# A nanobody against a bacterial YcfA-like protein

The target is a YcfA-like protein from bacteria, and the sequence used here may be just one domain of it.

Target sequence: MPNIYSSKEIILVLEKCGFKFVSQKGSHGKYKDLDENTAIVPMNKKEIPEGTLRSILKQANISLKNFKINL

The site spans helices (Lys16, Cys17, Ala60, Lys65, Asn66, Ile69, Asn70), strands (Asp33, Asn37) and loops (Gly18, Phe19, Leu34, Asp35, Asn61, Ser63). The binder is a 123-residue nanobody that reaches it with all three of its CDR loops.

Starting design: QVQLVETGGGLVQAGGSLRLSCAASGSTDIILNMGWFRQAPGKEREFVATIRVGGGTTYYADSVKGRFTISRDNGKNMVYLQMHSLKPEDTAIYYCAASPIYARGDPSKYDYWGQGTQVTVSS

A model of the two together, with the target as the first chain:
Amino acid sequence: MPNIYSSKEIILVLEKCGFKFVSQKGSHGKYKDLDENTAIVPMNKKEIPEGTLRSILKQANISLKNFKINL
Amino acid sequence: QVQLVETGGGLVQAGGSLRLSCAASGSTDIILNMGWFRQAPGKEREFVATIRVGGGTTYYADSVKGRFTISRDNGKNMVYLQMHSLKPEDTAIYYCAASPIYARGDPSKYDYWGQGTQVTVSS
């Protein structure tokens, strides 16, 4: 059974990892940390597809294991 | 599970240099920050330096800025503390620590700790 996560859950983990909101373009929010890692997040979604999650985490340089333990 | 092992401590004269190493093993891909703390006899554990995994952003305690450098070898899960211009007040047990979240000088944010290595700076 695939795990499905919301925009809020993804943003919470990004914030724990030092990311802050920068801007929003349309339905997508841009988050950056002090190392200039950038994550683009679909905003206000109750269900984010796993492929989208993996793309966000790759952009952020956050491992899936790290993401899961920070939920 | 993450295990941390410090090496490189010892006795050094004031003004000298020393390099500490910390090897991480186990589930190391959960780590977001690694850092160094120290504890002198009769004192509370104090923050020394931290580095973000994956980007290299560093943060230092004011007492060590300009004298100590934290660095990381991503491929070997190693973190280093290069210490220069050592002073007797730098004498302490130095602990390597790791956190799955963004953490600076707050030891309560670090879930994994090594056993420590002694640094003694003689005058």

Numbering runs sequentially along each chain and follows no antibody scheme. All structures here are computed, so every effect on binding is a prediction rather than a measurement. Each variant makes substitutions in the binder and is compared with the parent, the best design up to that point.

## The helical surface and its neighboring loops

The first variant is I30S + I101G. In CDR1, Ile30 lies against the target's Lys65 and Ile69, and its backbone hydrogen-bonds to Asn66. In CDR3, Ile101 rests on the target's Lys16. The pair is predicted to impair binding severely, and the starting design remains the parent. No reliable bound arrangement emerges. Lost nonpolar surface is a plausible cause, since even lysine offers a hydrocarbon stem to an isoleucine, but the two substitutions cannot be judged separately.

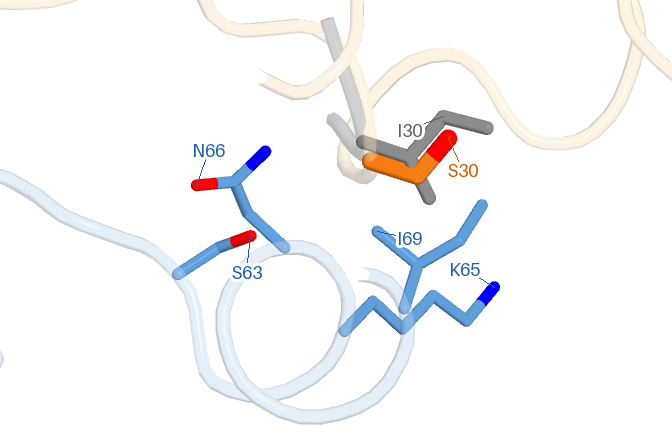
I30S near the target's Ser63, Lys65, Asn66 and Ile69, with the old side chain gray, the new one orange and target residues blue. Each close-up shows one of several predicted models, with close polar atoms joined by dashes; the description keeps to bonds found in a majority of the models.

T57S removes a methyl group in CDR2. Thr57 touches the target's Leu34 and hydrogen-bonds to Asp35 through both backbone and side chain. This substitution is predicted to improve binding, and it enters the parent. Ser57 keeps those hydrogen bonds and now leans on Asp35 instead of Leu34. The smaller residue may settle more easily against the aspartate in this setting.

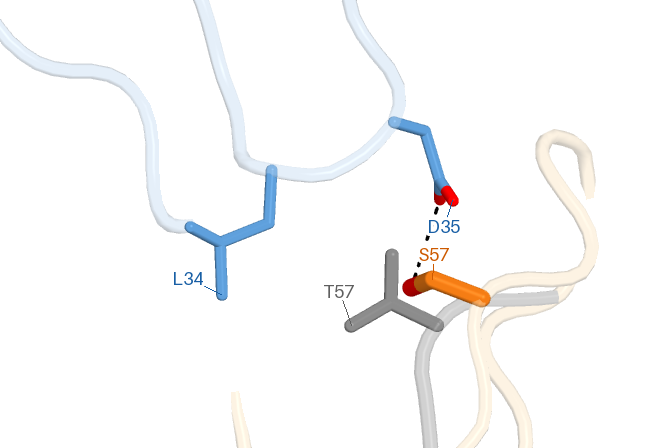
T57S beside the target's Leu34 and Asp35.

In L32M + V53S, the binder's Leu32 starts out against the target's Cys17, while Val53 only grazes Asn61. The prediction is a large impairment of binding, so neither is kept. Met32 still reaches Cys17, Ser53 has no lasting contact, and the binder's Pro100 loses touch with the target's Ile69. That distant change suggests a shift in how the loops sit, which either substitution could cause.

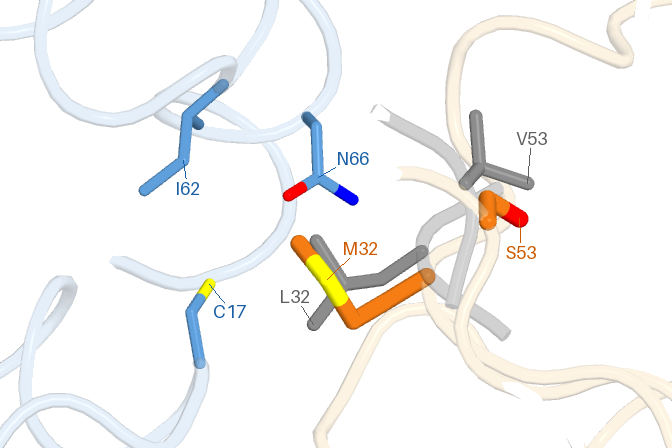
L32M + V53S with the target's Cys17, Ile62 and Asn66.

## CDR2 along the target's Asp35 and Asn61

G54P + S57T replaces Gly54, whose backbone hydrogen-bonds to the target's Asn61, and Ser57, which bonds to and rests against Asp35. Together they are predicted to impair binding, and the parent stands. Thr57 keeps the hydrogen bonds but not the packing. Pro54 touches Asn61 without bonding to it, and the binder's Arg52 loses its hydrogen bond to the target's Ala60 backbone. Proline lacks an amide hydrogen and restricts the backbone, which may matter here, but the variant also undoes the earlier gain at position 57.

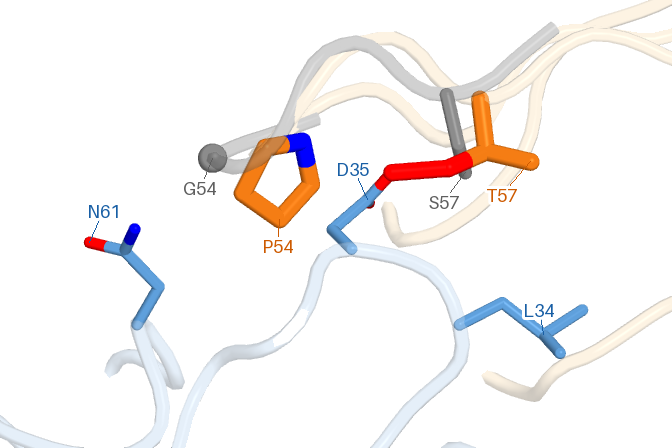
G54P + S57T near the target's Leu34, Asp35 and Asn61.

G54S + G56A gives side chains to two glycines: Gly54, bonded to the target's Asn61, and Gly56, which just brushes Asp35. Predicted binding is essentially unchanged, and the pair is not adopted. Ser54 keeps the backbone bond and adds packing with Asn61, while Ala56 gains a backbone hydrogen bond to Asp35. The binder's Arg52 switches its backbone partner from the target's Ala60 to Cys17 and settles against Asp33, and Ile30 picks up packing with the target's Asn66. Added contacts evidently need not add up to a predicted gain.

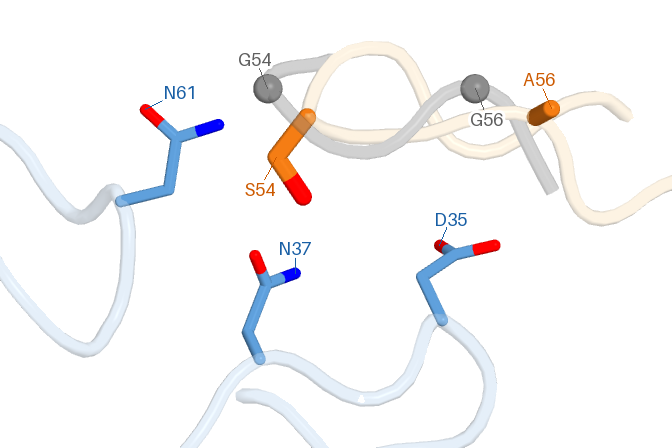
G54S + G56A with the target's Asp35, Asn37 and Asn61.

## CDR3 and CDR1 at the target's helices

G56N + I101N places asparagine at Gly56, on the fringe of the target's Asp35, and at Ile101, which covers Lys16. This variant is predicted to impair binding greatly and is discarded. Asn56 hardly engages Asp35, and Asn101 gives up Lys16 for a hydrogen bond to the target's Asn70. A polar bond may be a poor replacement for nonpolar packing, consistent with the variant containing I101G, though Asn56 could also contribute.

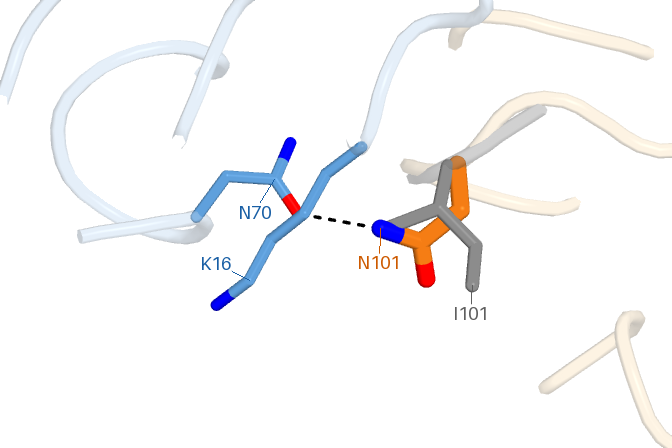
I101N with the target's Lys16 and Asn70.

P100L changes a CDR3 proline that sits against the target's Ile69 and hydrogen-bonds through its backbone to Asn66 and Asn70. Leucine is predicted to improve binding, making this the new parent. Leu100 has the same partners, so the contacts alone do not explain the gain. A nonpolar side chain without proline's ring constraint may let the loop fit more comfortably.

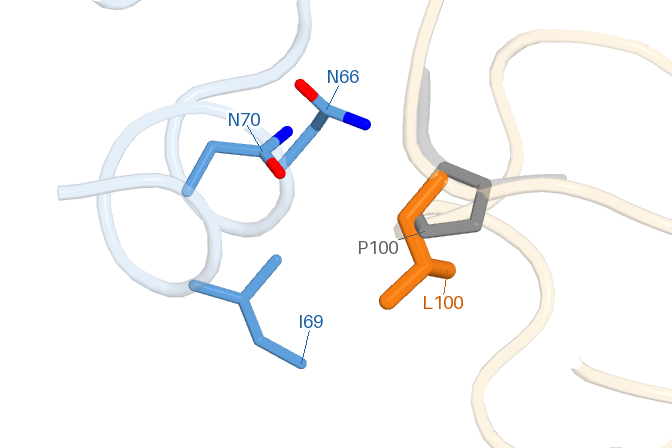
P100L beside the target's Asn66, Ile69 and Asn70.

Next comes D29Y + G56I. The binder's Asp29 lies against the target's Lys65, forms a salt bridge with it, and hydrogen-bonds through its backbone to Ser63. Gly56 only skims Asp35. Binding is predicted to be strongly impaired, and the parent is retained. The model cannot place this nanobody with any certainty. Both new side chains are bulky, and either might crowd the interface or distort its loop.

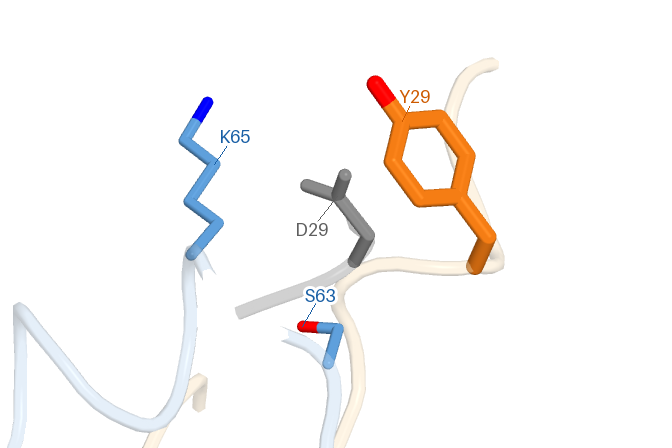
D29Y near the target's Ser63 and Lys65.

G56A is then tested alone, at the glycine that makes glancing contact with the target's Asp35. It leaves predicted binding about the same and is not carried forward. Ala56 again forms a backbone hydrogen bond to Asp35. The methyl group seems to be tolerated, but the bond brings no evident benefit.

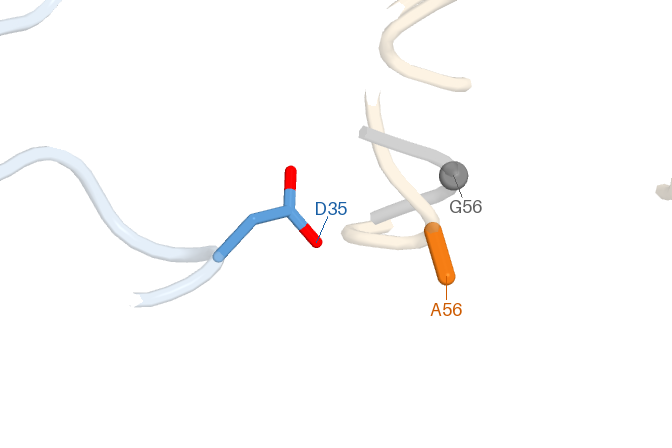
G56A next to the target's Asp35.

L32I + L100V swaps two leucines for residues that branch closer to the backbone. Leu32 touches the target's Cys17, while Leu100 touches Ile69 and bonds to Asn66 and Asn70. The combination is predicted to improve binding, and both substitutions join the parent. Ile32 reaches Asn66 as well as Cys17, and Val100 keeps the backbone bonds but lets go of Ile69.

Other binder residues adjust. Ile30 gains packing with the target's Asn66, Asp29 trades its Lys65 salt bridge for packing with Ser63, and Arg52 bonds to the backbone of Cys17 in place of Ala60 and Asn61. The pair may seat the nanobody more snugly around Cys17 and Asn66, although neither substitution can take the credit alone. The Lys65 salt bridge and the contact between position 100 and Ile69 both appear dispensable.

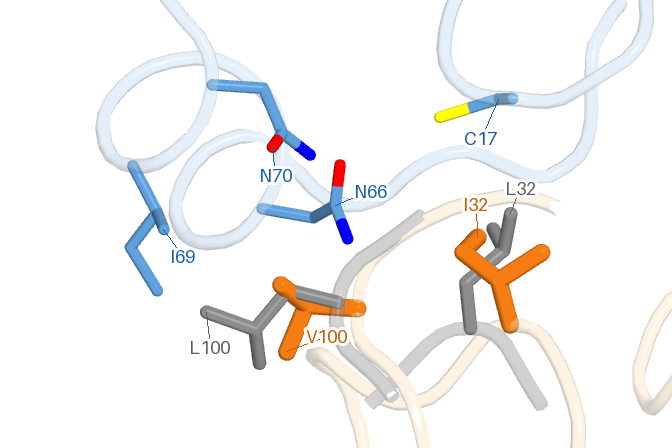
L32I + L100V among the target's Cys17, Asn66, Ile69 and Asn70.

## The target's Leu34 and Asp35 loop

G56A + S57T alters Gly56, in slight contact with the target's Asp35, and Ser57, which hydrogen-bonds to it. No appreciable change in binding is predicted, so the parent stays. Ala56 makes its backbone bond, and Thr57 keeps the Asp35 bonds while touching Leu34. Serine's earlier advantage therefore seems to depend on its surroundings.

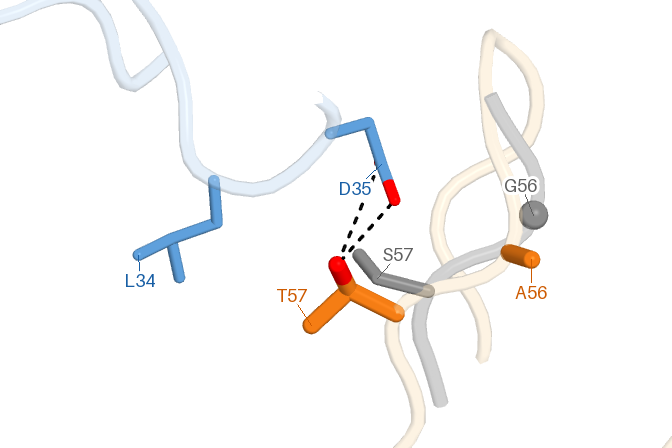
G56A + S57T beside the target's Leu34 and Asp35.

G56A is also tried alone in this parent, where Gly56 still only grazes the target's Asp35. The substitution is predicted to be neutral for binding and is left out. The backbone bond to Asp35 returns, and the binder's Ser27 gains a hydrogen bond to the target's Lys65. Neither appears to add much, perhaps because surface hydrogen bonds compete with water.

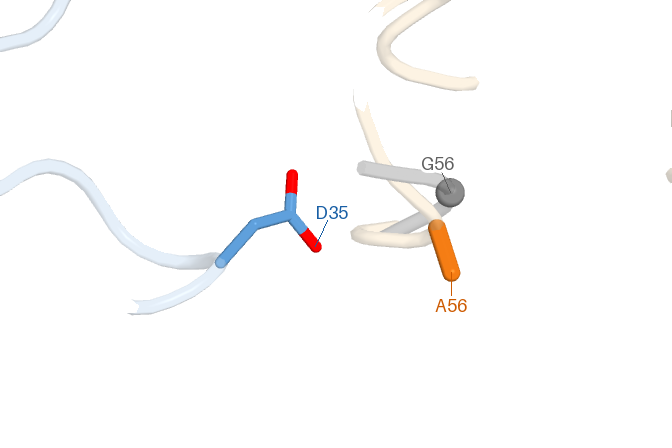
G56A with the target's Asp35.

## The three CDRs around the target's asparagines

I30T + I32V shortens two CDR1 side chains. Ile30 lies across the target's Lys65, Asn66 and Ile69, with a backbone bond to Asn66, and Ile32 meets Cys17 and Asn66. These substitutions are predicted to impair binding drastically and are dropped. No dependable model of the complex results. Both replacements preserve the branching, so the likely problem is lost nonpolar bulk, added polarity at position 30, or both.

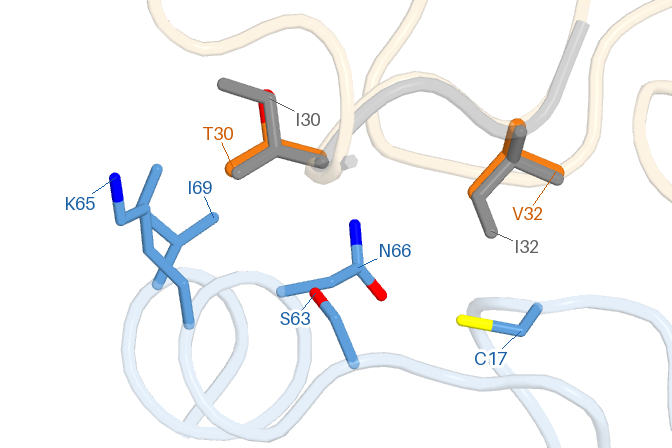
I30T + I32V near the target's Cys17, Ser63, Lys65, Asn66 and Ile69.

R104T removes a charge from CDR3, where Arg104 has only marginal contact with the target's Leu34. Predicted binding holds roughly steady, and the parent keeps its arginine. Thr104 makes no persistent contact, suggesting that this position contributes little.

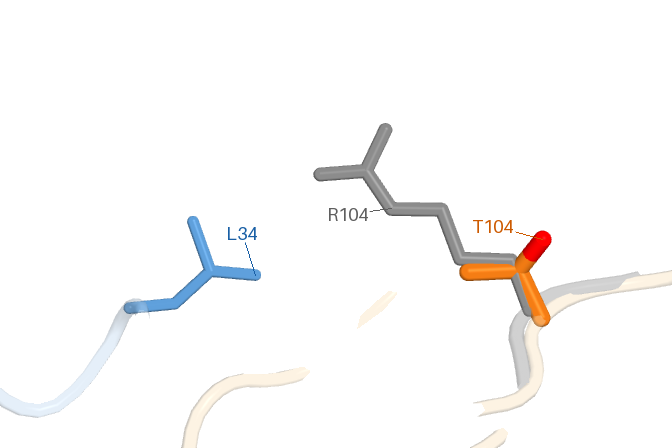
R104T near the target's Leu34.

V100S puts a small polar side chain in place of Val100, whose backbone bonds to the target's Asn66 and Asn70. Serine is predicted to impair binding, so valine stays. Those bonds survive, but the binder's Gly54 loses a backbone hydrogen bond to the target's Asn37. Taken with the leucine and valine variants, this suggests that nonpolar bulk at position 100 helps position the loops even without touching Ile69.

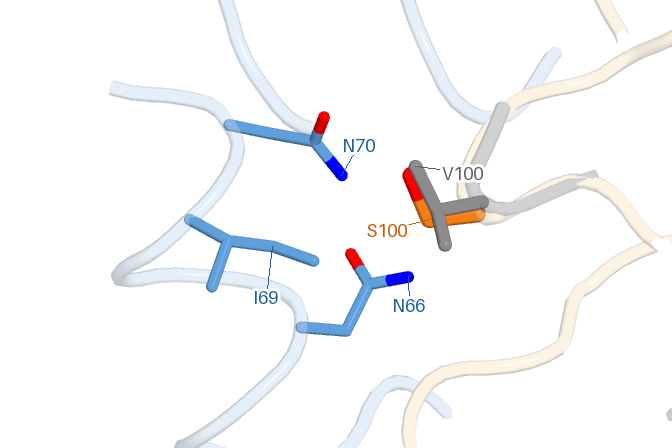
V100S with the target's Asn66, Ile69 and Asn70.

G54I + G56A replaces Gly54, whose backbone bonds to the target's Asn37 and Asn61, and Gly56, at the edge of Asp35. The pair is predicted to improve binding and becomes the parent. Ile54 preserves the backbone bonds and adds packing against Asn61. Ala56 bonds to Asp35, and the binder's Ser57 now touches the target's Leu34. Since G56A alone is neutral in the same parent, the gain points to Ile54, possibly in cooperation with Ala56. Isoleucine may cover more surface than serine does while keeping the hydrogen bonding that proline loses.

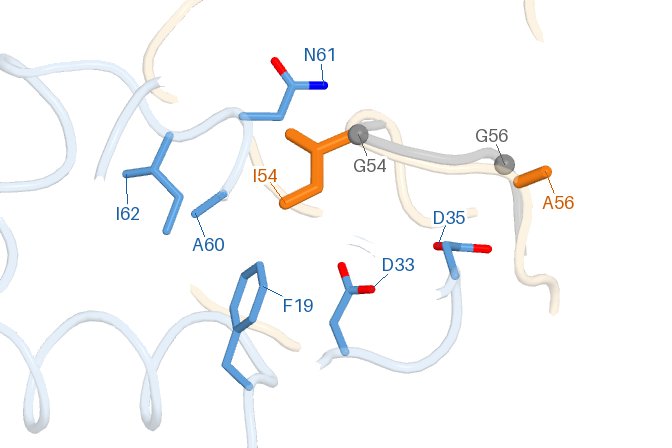
G54I + G56A among the target's Phe19, Asp33, Asp35, Ala60, Asn61 and Ile62.

## The complete interface

The best design carries L32I + G54I + G56A + T57S + P100V. It is predicted to improve binding greatly over the starting design, and its interface is modeled with confidence.

Final design: QVQLVETGGGLVQAGGSLRLSCAASGSTDIIINMGWFRQAPGKEREFVATIRVIGASTYYADSVKGRFTISRDNGKNMVYLQMHSLKPEDTAIYYCAASVIYARGDPSKYDYWGQGTQVTVSS

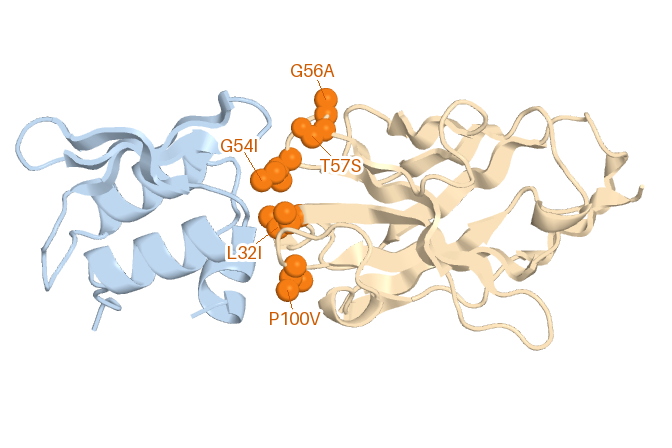
The whole final complex, with the target pale blue, the binder pale orange and the side chains that differ from the start as orange spheres.

## What this target wants from a binder

Over the target's helices, the predictions favor branched nonpolar side chains: Ile30 against Lys65, Asn66 and Ile69, Ile32 against Cys17 and Asn66, and Ile101 against Lys16. Variants that shrink these or make them polar fare very poorly, though each involves a second substitution. Position 100 does best with leucine or valine, its backbone bonding to the target's Asn66 and Asn70.

In CDR2, the predictions favor isoleucine at position 54, with its backbone available to the target's Asn37 and Asn61. They also favor glycine or alanine at 56, and a small hydroxyl residue at 57 to meet Asp35, with serine sometimes ahead of threonine.

The binder's Arg52 forms salt bridges with the target's Asp33 and Asp35. Its Tyr102 pairs backbone to backbone with the target's Lys16 and covers Cys17, Gly18 and Leu34. Neither is varied, so their importance rests on the modeled contacts alone. Position 104 appears permissive.

The predictions argue against serine at position 100. Less certainly, because they occur only in pairs, they disfavor tyrosine at 29, methionine at 32, serine at 53, proline at 54 and larger residues at 56. Overall, they favor well-fitted nonpolar side chains and intact backbone hydrogen bonds over simply adding polar contacts.